Designing a nanobody against a Thermogemmatispora phosphodiester glycosidase domain

The target is a phosphodiester glycosidase domain-containing protein from Thermogemmatispora, and the sequence used may be just one domain of it. The binder is a nanobody of 117 residues.

Target sequence: MTACQEPINISITGSGTPSPTVITSTDGTSRPLDRWLMLATGVELRYEHWKGPSGNEDTIMITRFDPRRIALRVLYSPSTPHFISDWLKQEKGALAVINGGYFNDQGEATGLVVSDGQVYGSSYSGFGGMLYVDSQGAIHLRSLSQYPYSPGEQLQQATQSSPMLVLPGGKRTQFDADASSNRRTVVAFDKEGRLLFIISPDAAFSLDEFDDLLLASDLNIDVALNLDGGSSTGMYLNAGGQRFGVDSLTPVPIAIVLQPR

Starting nanobody: QVQLVESGGGLVQAGGSLRLSCAASGINIQGYDGAWYRQDPGKQRALVARIAPWGEKEYDDSVKGRFTISRDNAKNTVHLQMNSLKPEDTAVYYCNAHELHTKRSYWGQGTQVTVSS

The predicted pose of the binder on its target:
């Protein structure tokens, strides 16, 4: 009988470090939060403590997936948005859910969304990025300045956001300084082709700082896209009979869900 | 409490230039999408240009290459440089500030731009 264990998730709203990912051994050696926990084949979880140049810090939740073992869908409900926890609950068999890109005060996506082949909104032009599933079911992340969206592309799923934080090859993007700290949500691929979802839930970092930390990390990032942040940031992982996560602080109309293939 | 005040509109001959300014008070404009919309009689407001907090810019196709949106964080202002103006650019132009994380949106009162042939 499977009672899914609730994720061990001490309250991390505000300032708490999520337990139990940092252990100092009796010989004085800290075991870093950056240890991967394999919850199923091709499904990994890591908590990692990041510290910025001013001493600002957060515990980052990172999930990593073999894209060959998962299917990605973009869910879009502008008139009836949901907390990330509620998106997870209603999507039977969902392995993971995170928030998507930006939306206006009417709940409408500001960039293109494709949900189960149905196209909504309009593509960003000359900036931003797109997470998408092509007609063959493969998952991609594209810079829209390098590879614009073409009307008539046959996409199964897509969500756009901005800015690109890392361009293919692990190259830092240039964007205006933004001093505002906030909760952050990032989707990325590493150089081994694995999909990553990354959140900073405690509003510790400006976007510039977070981008620098991504590139300084051992995550081996190849390409990364910023998603909506702040109150929208949320992620749940439900795998291996266990649930881990941080909920959004507001309902969101755009969610990215992963399911097993 | 939040106020956006547009200036710089007026009458100009075709081919001329205008610079619209939007001064914000009660918010820090850097944290917002800054935008300019236009409104034609009997129509809904339409986006002309937008600038994200991180500096990325978006333009309506009809103004690409002629208009430039910018932000001056020290003066808490958003600007629209309008070059090579055409009679069809005649409209009331509104400043908008939209906070990406709270979804709050603020509007100015508008400034008239009139382009004569």
């Amino acid at each position: 009988m499977t009672a899914c264990q609730e994720p061990i998730n001490i309250s991390i709203t505000g300032s708490g470090t999520p337990s139990p990912t940092v252990i100092t051994s009796t010989d004085g050696t800290s075991r870093p939060l950056d240890r991967w926990l394999m919850l199923a084949t091709g499904v990994e979880l890591r908590y990692e403590h990041w510290k910025g140049p001013s001493g600002n810090e957060d515990t980052i939740m990172i999930t990593r997936f073999d894209p060959r073992r998962i299917a990605l869908r973009v869910l879009y409900s502008p008139s009836t948005p949901h907390f990330i926890s509620d998106w997870l609950k209603q999507e039977k068999g969902a392995l993971a859910v995170i928030n998507g890109g930006y939306f206006n005060d009417q709940g409408e996506a500001t960039g293109l969304v494709v949900s189960d082949g149905q196209v909504y909104g309009s593509s960003y032009s000359g900036f931003g990025g797109m997470l998408y599933v092509d007609s063959q079911g493969a998952i991609h992340l594209r810079s829209l300045s390098q590879y614009p969206y073409s009307p008539g592309e046959q996409l199964q799923q897509a969500t756009q956001s901005s800015p690109m934080l890392v361009l293919p090859g692990g190259k830092r993007t240039q964007f205006d300084a933004d001093a505002s700290s906030n909760r952050r949500t990032v989707v990325a691929f590493d150089k081994e082709g694995r999909l990553l979802f990354i959140i900073s839930p405690d509003a510790a970092f400006s976007l510039d700082e977070f981008d620098d930390l991504l590139l300084a990390s051992d995550l081996n990032i190849d390409v990364a896209l910023n998603l909506d942040g702040g109150s929208s940031t949320g992620m749940y992982l439900n795998a291996g009979g266990q649930r881990f996560g941080v909920d959004s602080l507001t309902p969101v109309p755009i969610a990215i869900v992963l399911q097993p293939r | 409490q939040v106020q956006l005040v547009e200036s710089g509109g007026g009458l100009v001959q075709a081919g001329g230039s205008l610079r619209l300014s939007c001064a914000a008070s009660g918010i820090n404009i850097q944290g917002y999408d800054g935008a300019w919309y236009r409104q034609d009689p009997g129509k809904q407001r339409a986006l002309v240009a937008r600038i994200a907090p991180w500096g990325e810019k978006e333009y309506d196709d009809s103004v690409k290459g002629r208009f430039t949106i910018s932000r001056d964080n020290a003066k808490n202002t958003v600007h629209l440089q309008m070059n090579s103006l055409k009679p069809e650019d005649t409209a009331v132009y509104y400043c908008n500030a939209h906070e990406l994380h709270t979804k709050r949106s603020y509007w100015g009162q508008g400034t008239q731009v009139t382009v004569s042939s």

The site considered here consists mostly of loops, including the target stretches Y102 to D105, F175 to N182 and D228 to S232. Residues are numbered sequentially along each chain, not by an antibody scheme. All structures and outcomes come from computation, and none has been measured in an experiment.

Each step makes one change to the baseline, the best design so far. The first baseline is the starting nanobody, which the model cannot place on the target with confidence.

What does H98F do in the nanobody's CDR3?

Prediction: It is disfavored by the calculation. Phenylalanine keeps a ring at this position but gives up histidine's ability to form hydrogen bonds. Neither version has a reliable pose, so no contact can account for the difference.

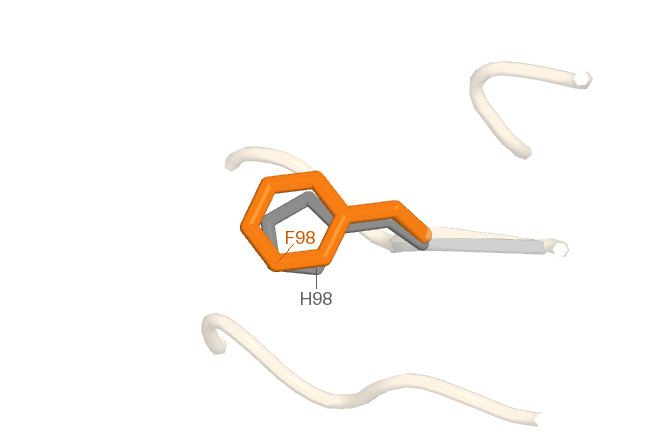
H98F, with the old binder laid onto the new pose and no target residue near enough to draw; close-ups show the old side chain in gray, the new in orange and target residues in blue. These views use one predicted model apiece and draw its polar contacts as dashes; the text follows the consensus of the predictions, so the two can differ.

What happens with K103G, also in CDR3?

Prediction: The change is predicted to be deleterious. It removes a long, positively charged side chain and makes the backbone more flexible. The nanobody's position remains uncertain, and the baseline stays as it was.

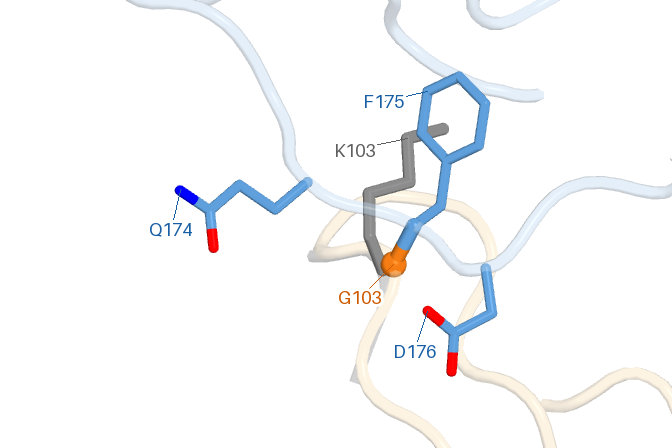
K103G, with the old binder laid onto the new pose, near target Q174, F175 and D176.

How does R50Y fare in CDR2?

Prediction: It comes out behind. An aromatic ring replaces a charged group, but with no dependable binding mode before or after, the result cannot be traced to the interface.

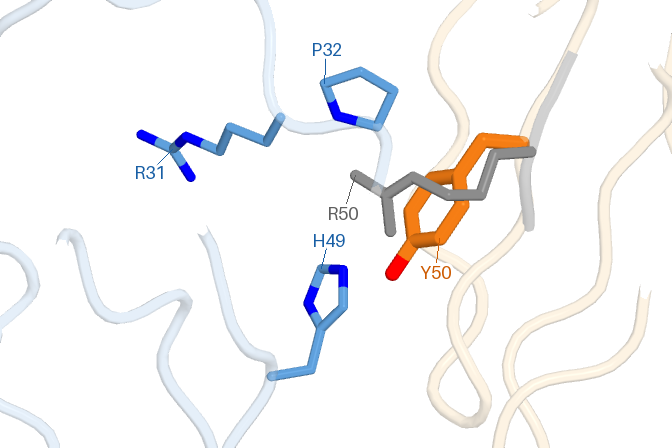
R50Y, with the old binder laid onto the new pose, near target R31, P32 and H49.

What about W54V, further along CDR2?

Prediction: The calculation disfavors it. Valine is hydrophobic too, but offers much less surface than tryptophan. Whether that matters here is unclear, since the complex is still unresolved.

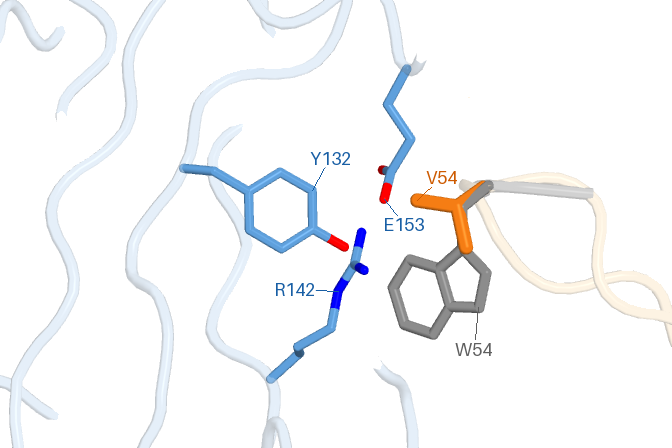
W54V, with the old binder laid onto the new pose, near target Y132, R142 and E153.

What is the effect of K103L in CDR3?

Prediction: This variant also falls behind the baseline. Leucine keeps much of lysine's bulk without its charge. Both replacements so far remove that charge, which hints at a role for it, though no trustworthy pose shows a partner.

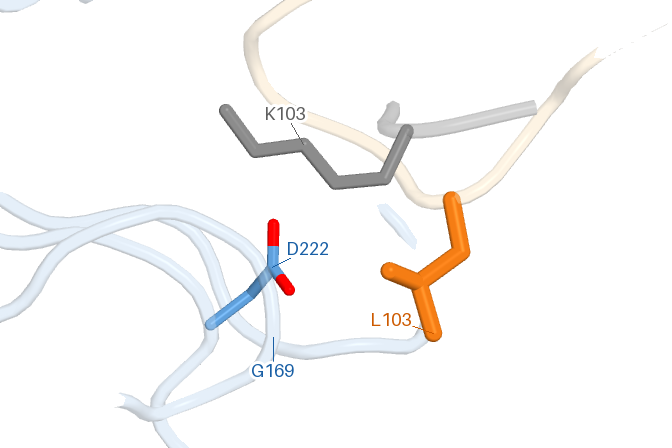
K103L, with the old binder laid onto the new pose, near target G169 and D222.

How does the design respond to E56Y in CDR2?

Prediction: The effect is predicted to be deleterious. Exchanging an acid for a large, neutral ring leaves the nanobody without a settled place on the target, and glutamate is retained.

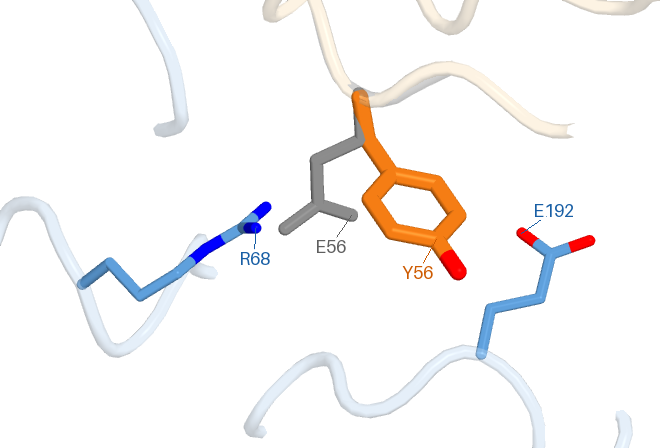
E56Y, with the old binder laid onto the new pose, near target R68 and E192.

What does Q30H do in CDR1?

Prediction: It comes out behind. Both side chains can form hydrogen bonds, histidine from a more rigid frame. The models are too uncertain to say why glutamine is preferred.

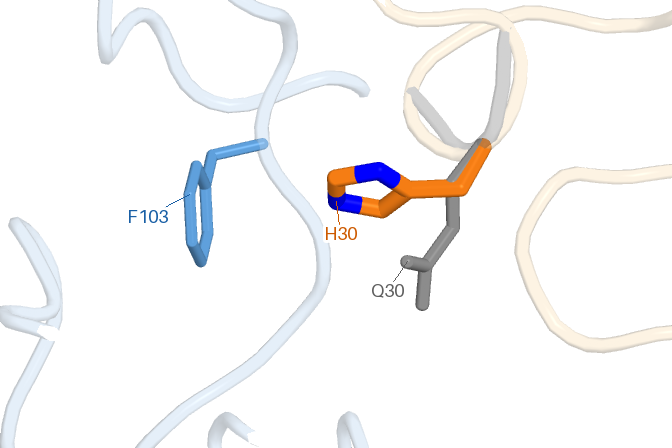
Q30H, with the old binder laid onto the new pose, near target F103.

And G55D, in CDR2?

Prediction: It is disfavored. Aspartate adds a negative charge and restricts a backbone that glycine leaves free. Either could be costly, but there are no credible contacts to examine.

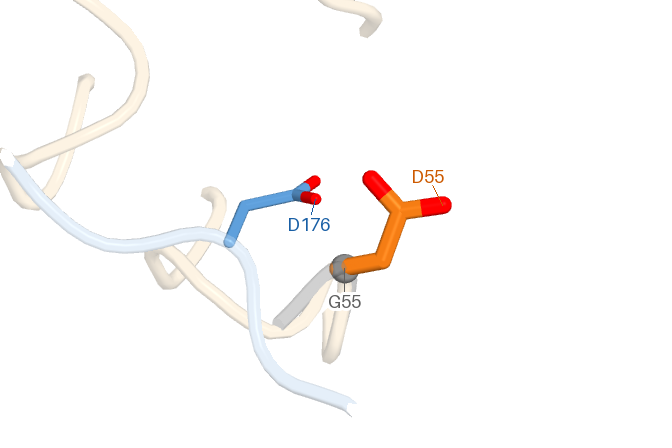
G55D, with the old binder laid onto the new pose, near target D176.

How does Q30D compare with the baseline?

Prediction: The calculation places it behind. A shorter, acidic side chain at this CDR1 position yields no convincing pose, just as histidine did not. The starting sequence remains the baseline.

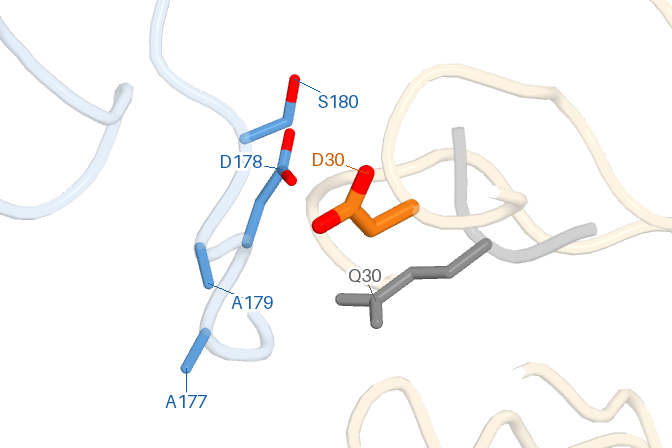
Q30D, near target A177, D178, A179 and S180.

What follows from D33F in CDR1?

Prediction: It is favored by the calculation and becomes the new baseline. With aspartate the nanobody had no reliable placement, whereas now it has one, with F33 resting against target Y102. A nonpolar ring probably suits that tyrosine better than a small acid, which is costly to shield from water.

The rest of the interface can now be read too. The nanobody's L100 and W54 also lie against Y102, while its CDR3 meets the target loop from D228 to S232.

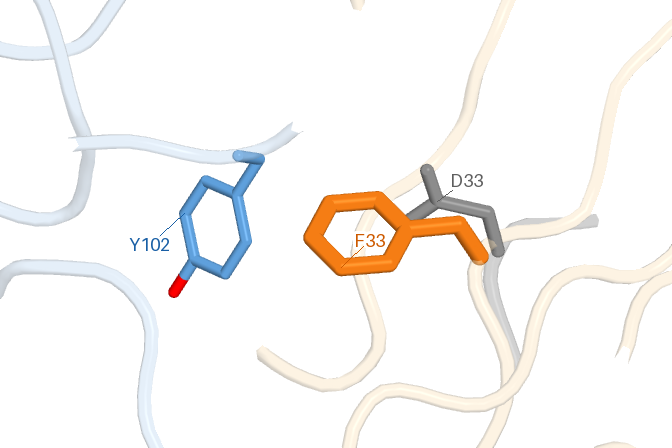
D33F, beside target Y102.

With F33 in place, what does K103H do in CDR3?

Prediction: It is predicted to be strongly deleterious, and the pose is no longer reliable. In the baseline, the nanobody's K103 forms a salt bridge with target D228, hydrogen-bonds to S232 and the backbone of G229, and lies against F103 and S232. Histidine is shorter and mostly uncharged, so it probably cannot reproduce this network. A need for lysine's reach and charge would also fit the earlier glycine and leucine results.

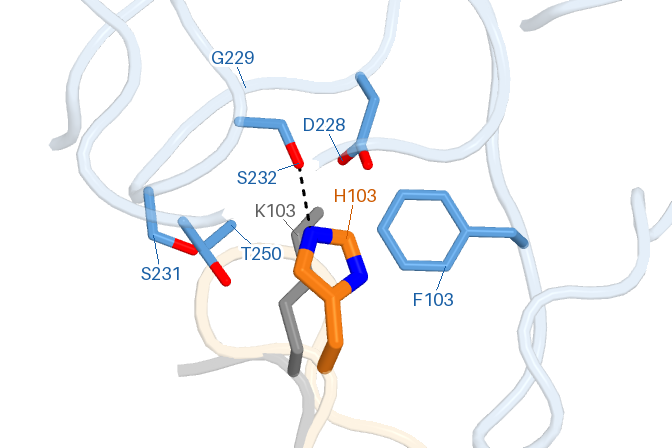
K103H, among target F103, D228, G229, S231, S232 and T250.

What is the outcome of L100F, in the same loop?

Prediction: It comes out far behind. The nanobody's L100 sits against target Y102, and with phenylalanine the model loses confidence in the whole placement. The larger, flat side chain may not fit the space that leucine fills. Having a tyrosine nearby is evidently not enough reason to add a ring.

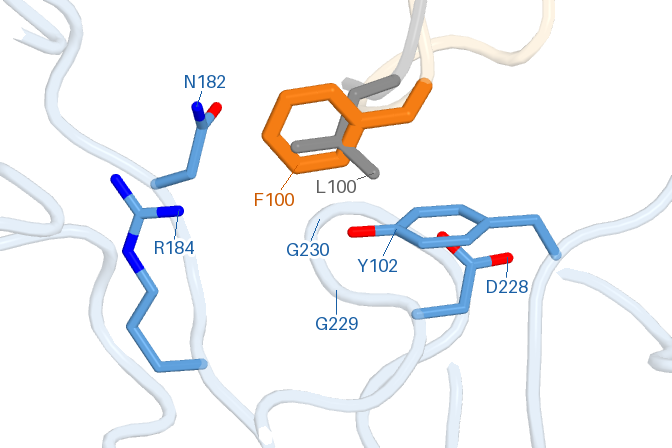
L100F, among target Y102, N182, R184, D228, G229 and G230.

How does W54F fare in CDR2?

Prediction: The calculation strongly disfavors it. The nanobody's W54 touches target Y102, S162, P163, F175 and L207, and its backbone hydrogen-bonds to that of D176. With phenylalanine, no dependable pose remains. The double ring of tryptophan seems necessary to span this largely hydrophobic patch, which agrees with the smaller valine also falling behind.

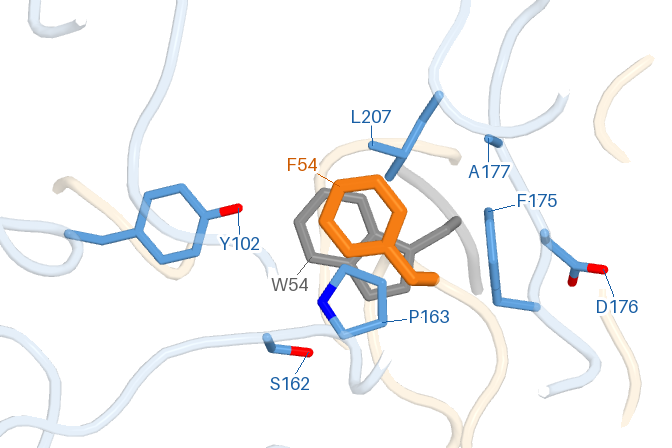
W54F, among target Y102, S162, P163, F175, D176 and L207.

What does A52F do, two positions away in CDR2?

Prediction: It is predicted to be beneficial and is carried forward, making the baseline D33F/A52F. Alanine made no consistent contact, while F52 nestles against target Y102, Y124 and F127. The ring probably fills room beside this aromatic cluster that a methyl group left empty.

Other nanobody residues adjust. W54 stops packing against target Y102 and S162 and hydrogen-bonds to Y102 instead. R50 trades a hydrogen bond to the backbone of target T110 for packing against that residue, and H98 comes to rest on target D105.

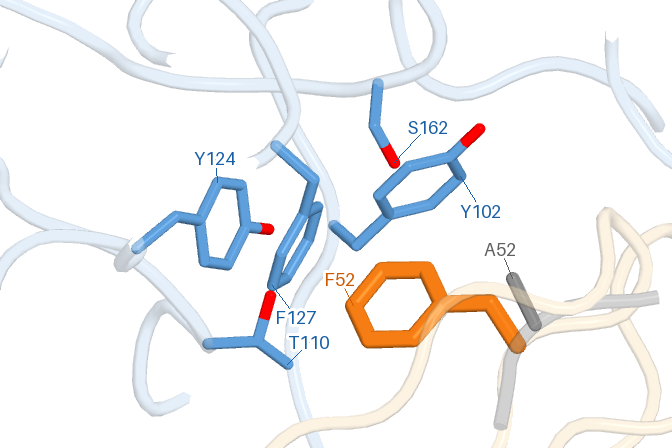
A52F, among target Y102, T110, Y124, F127 and S162.

What happens with H101Y in CDR3?

Prediction: The variant comes out far behind. The nanobody's H101 hydrogen-bonds to target N182, lies against N182 and G230, and uses its backbone to hydrogen-bond with S231. Tyrosine keeps all of this except the hydrogen bond to N182.

Elsewhere, the nanobody's H98 loses its hydrogen bond to the backbone of target F103 and its contact with D105. W54 gives up its hydrogen bond to Y102, returns to packing against Y102 and S162, and hydrogen-bonds to S162. These shifts suggest that the bulkier ring disturbs how the nanobody is seated.

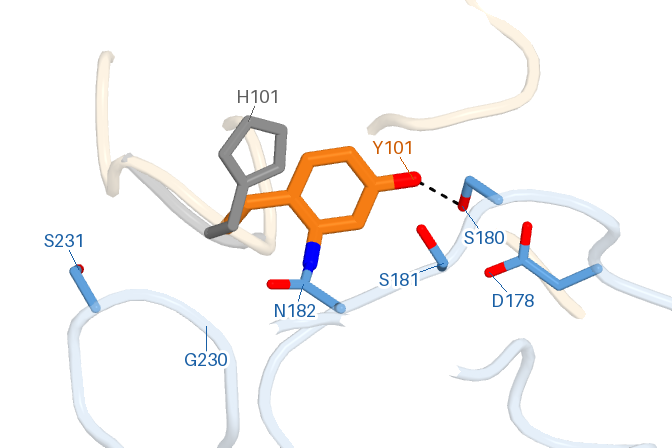
H101Y, among target D178, S180, S181, N182, G230 and S231.

What is the effect of G55Y in CDR2?

Prediction: It is disfavored by the calculation. Glycine only grazes target D176, and tyrosine finds no lasting partner. The neighboring W54 loses its backbone hydrogen bond with D176 and its hydrogen bond to Y102, packing against Y102 and S162 instead. Glycine may allow the loop shape that presents W54 to D176, which would fit aspartate being disfavored here as well.

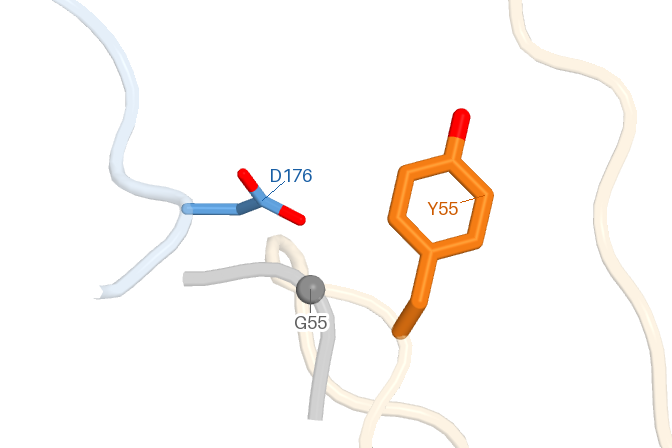
G55Y, beside target D176.

How does H101K fare in CDR3?

Prediction: It comes out far ahead and is kept. Lysine preserves the backbone hydrogen bonds with target S231 and still lies against N182, but loses histidine's hydrogen bond to N182 and its contact with G230. The nanobody's W54 regains a contact with target F175.

Tyrosine and lysine both give up the N182 hydrogen bond, with opposite outcomes, so that bond does not decide the result. A slim, flexible, positive side chain may suit this spot better than a ring, although the contacts do not explain so large a gain.

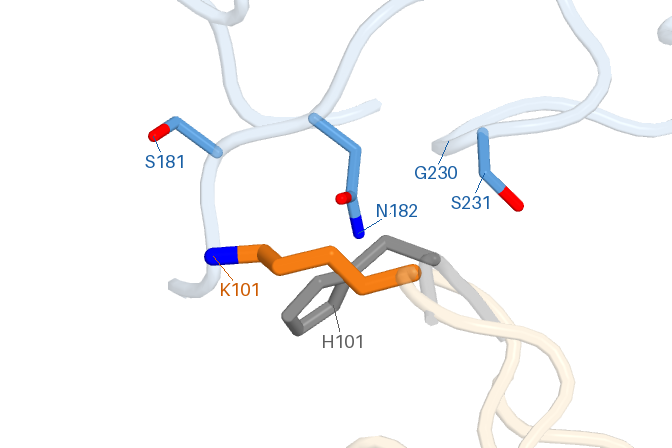
H101K, among target S181, N182, G230 and S231.

The best design overall is D33F/A52F/H101K. It is far ahead of the starting nanobody in the prediction and has a confidently modelled interface, though whether it really binds is unknown.

Final nanobody: QVQLVESGGGLVQAGGSLRLSCAASGINIQGYFGAWYRQDPGKQRALVARIFPWGEKEYDDSVKGRFTISRDNAKNTVHLQMNSLKPEDTAVYYCNAHELKTKRSYWGQGTQVTVSS

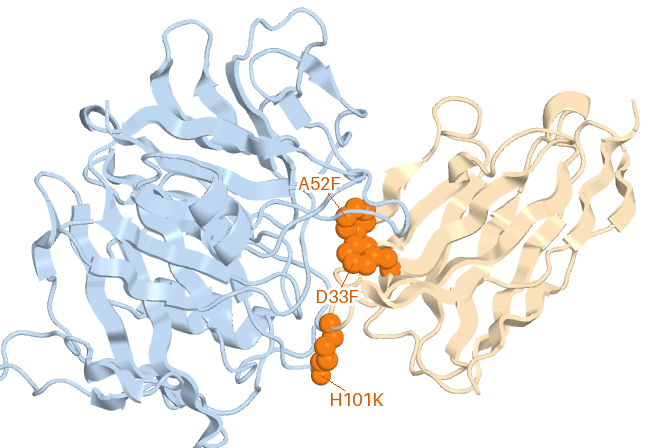
The whole final complex, with the target in pale blue, the binder in pale orange and the side chains that differ from the start as orange spheres.

What does this target want from a binder?

The predictions favor nonpolar side chains gathered around target Y102. Phenylalanine at nanobody position 33 meets that tyrosine, phenylalanine at 52 also reaches Y124 and F127, and leucine at 100 sits against Y102 and G229. Position 54 calls for tryptophan to cover target P163, F175 and L207, with glycine next to it at 55.

On the polar side, they favor lysine at nanobody position 103, paired with target D228 and hydrogen-bonded to G229 and S232. Lysine is also preferred at 101, where the backbone bonds to target S231. In the final model, the nanobody's H98 hydrogen-bonds to the backbone of target F103, S105 and framework W107 to D105, and framework K64 to S125. Of these, only H98 was varied, and only before a reliable pose existed.

The calculations argue against a smaller side chain at 54, replacing glycine at 55 or lysine at 103, and putting phenylalanine at 100 or tyrosine at 101. Added rings are favored only at 33 and 52, where they meet the target's own aromatic residues and appear to have room.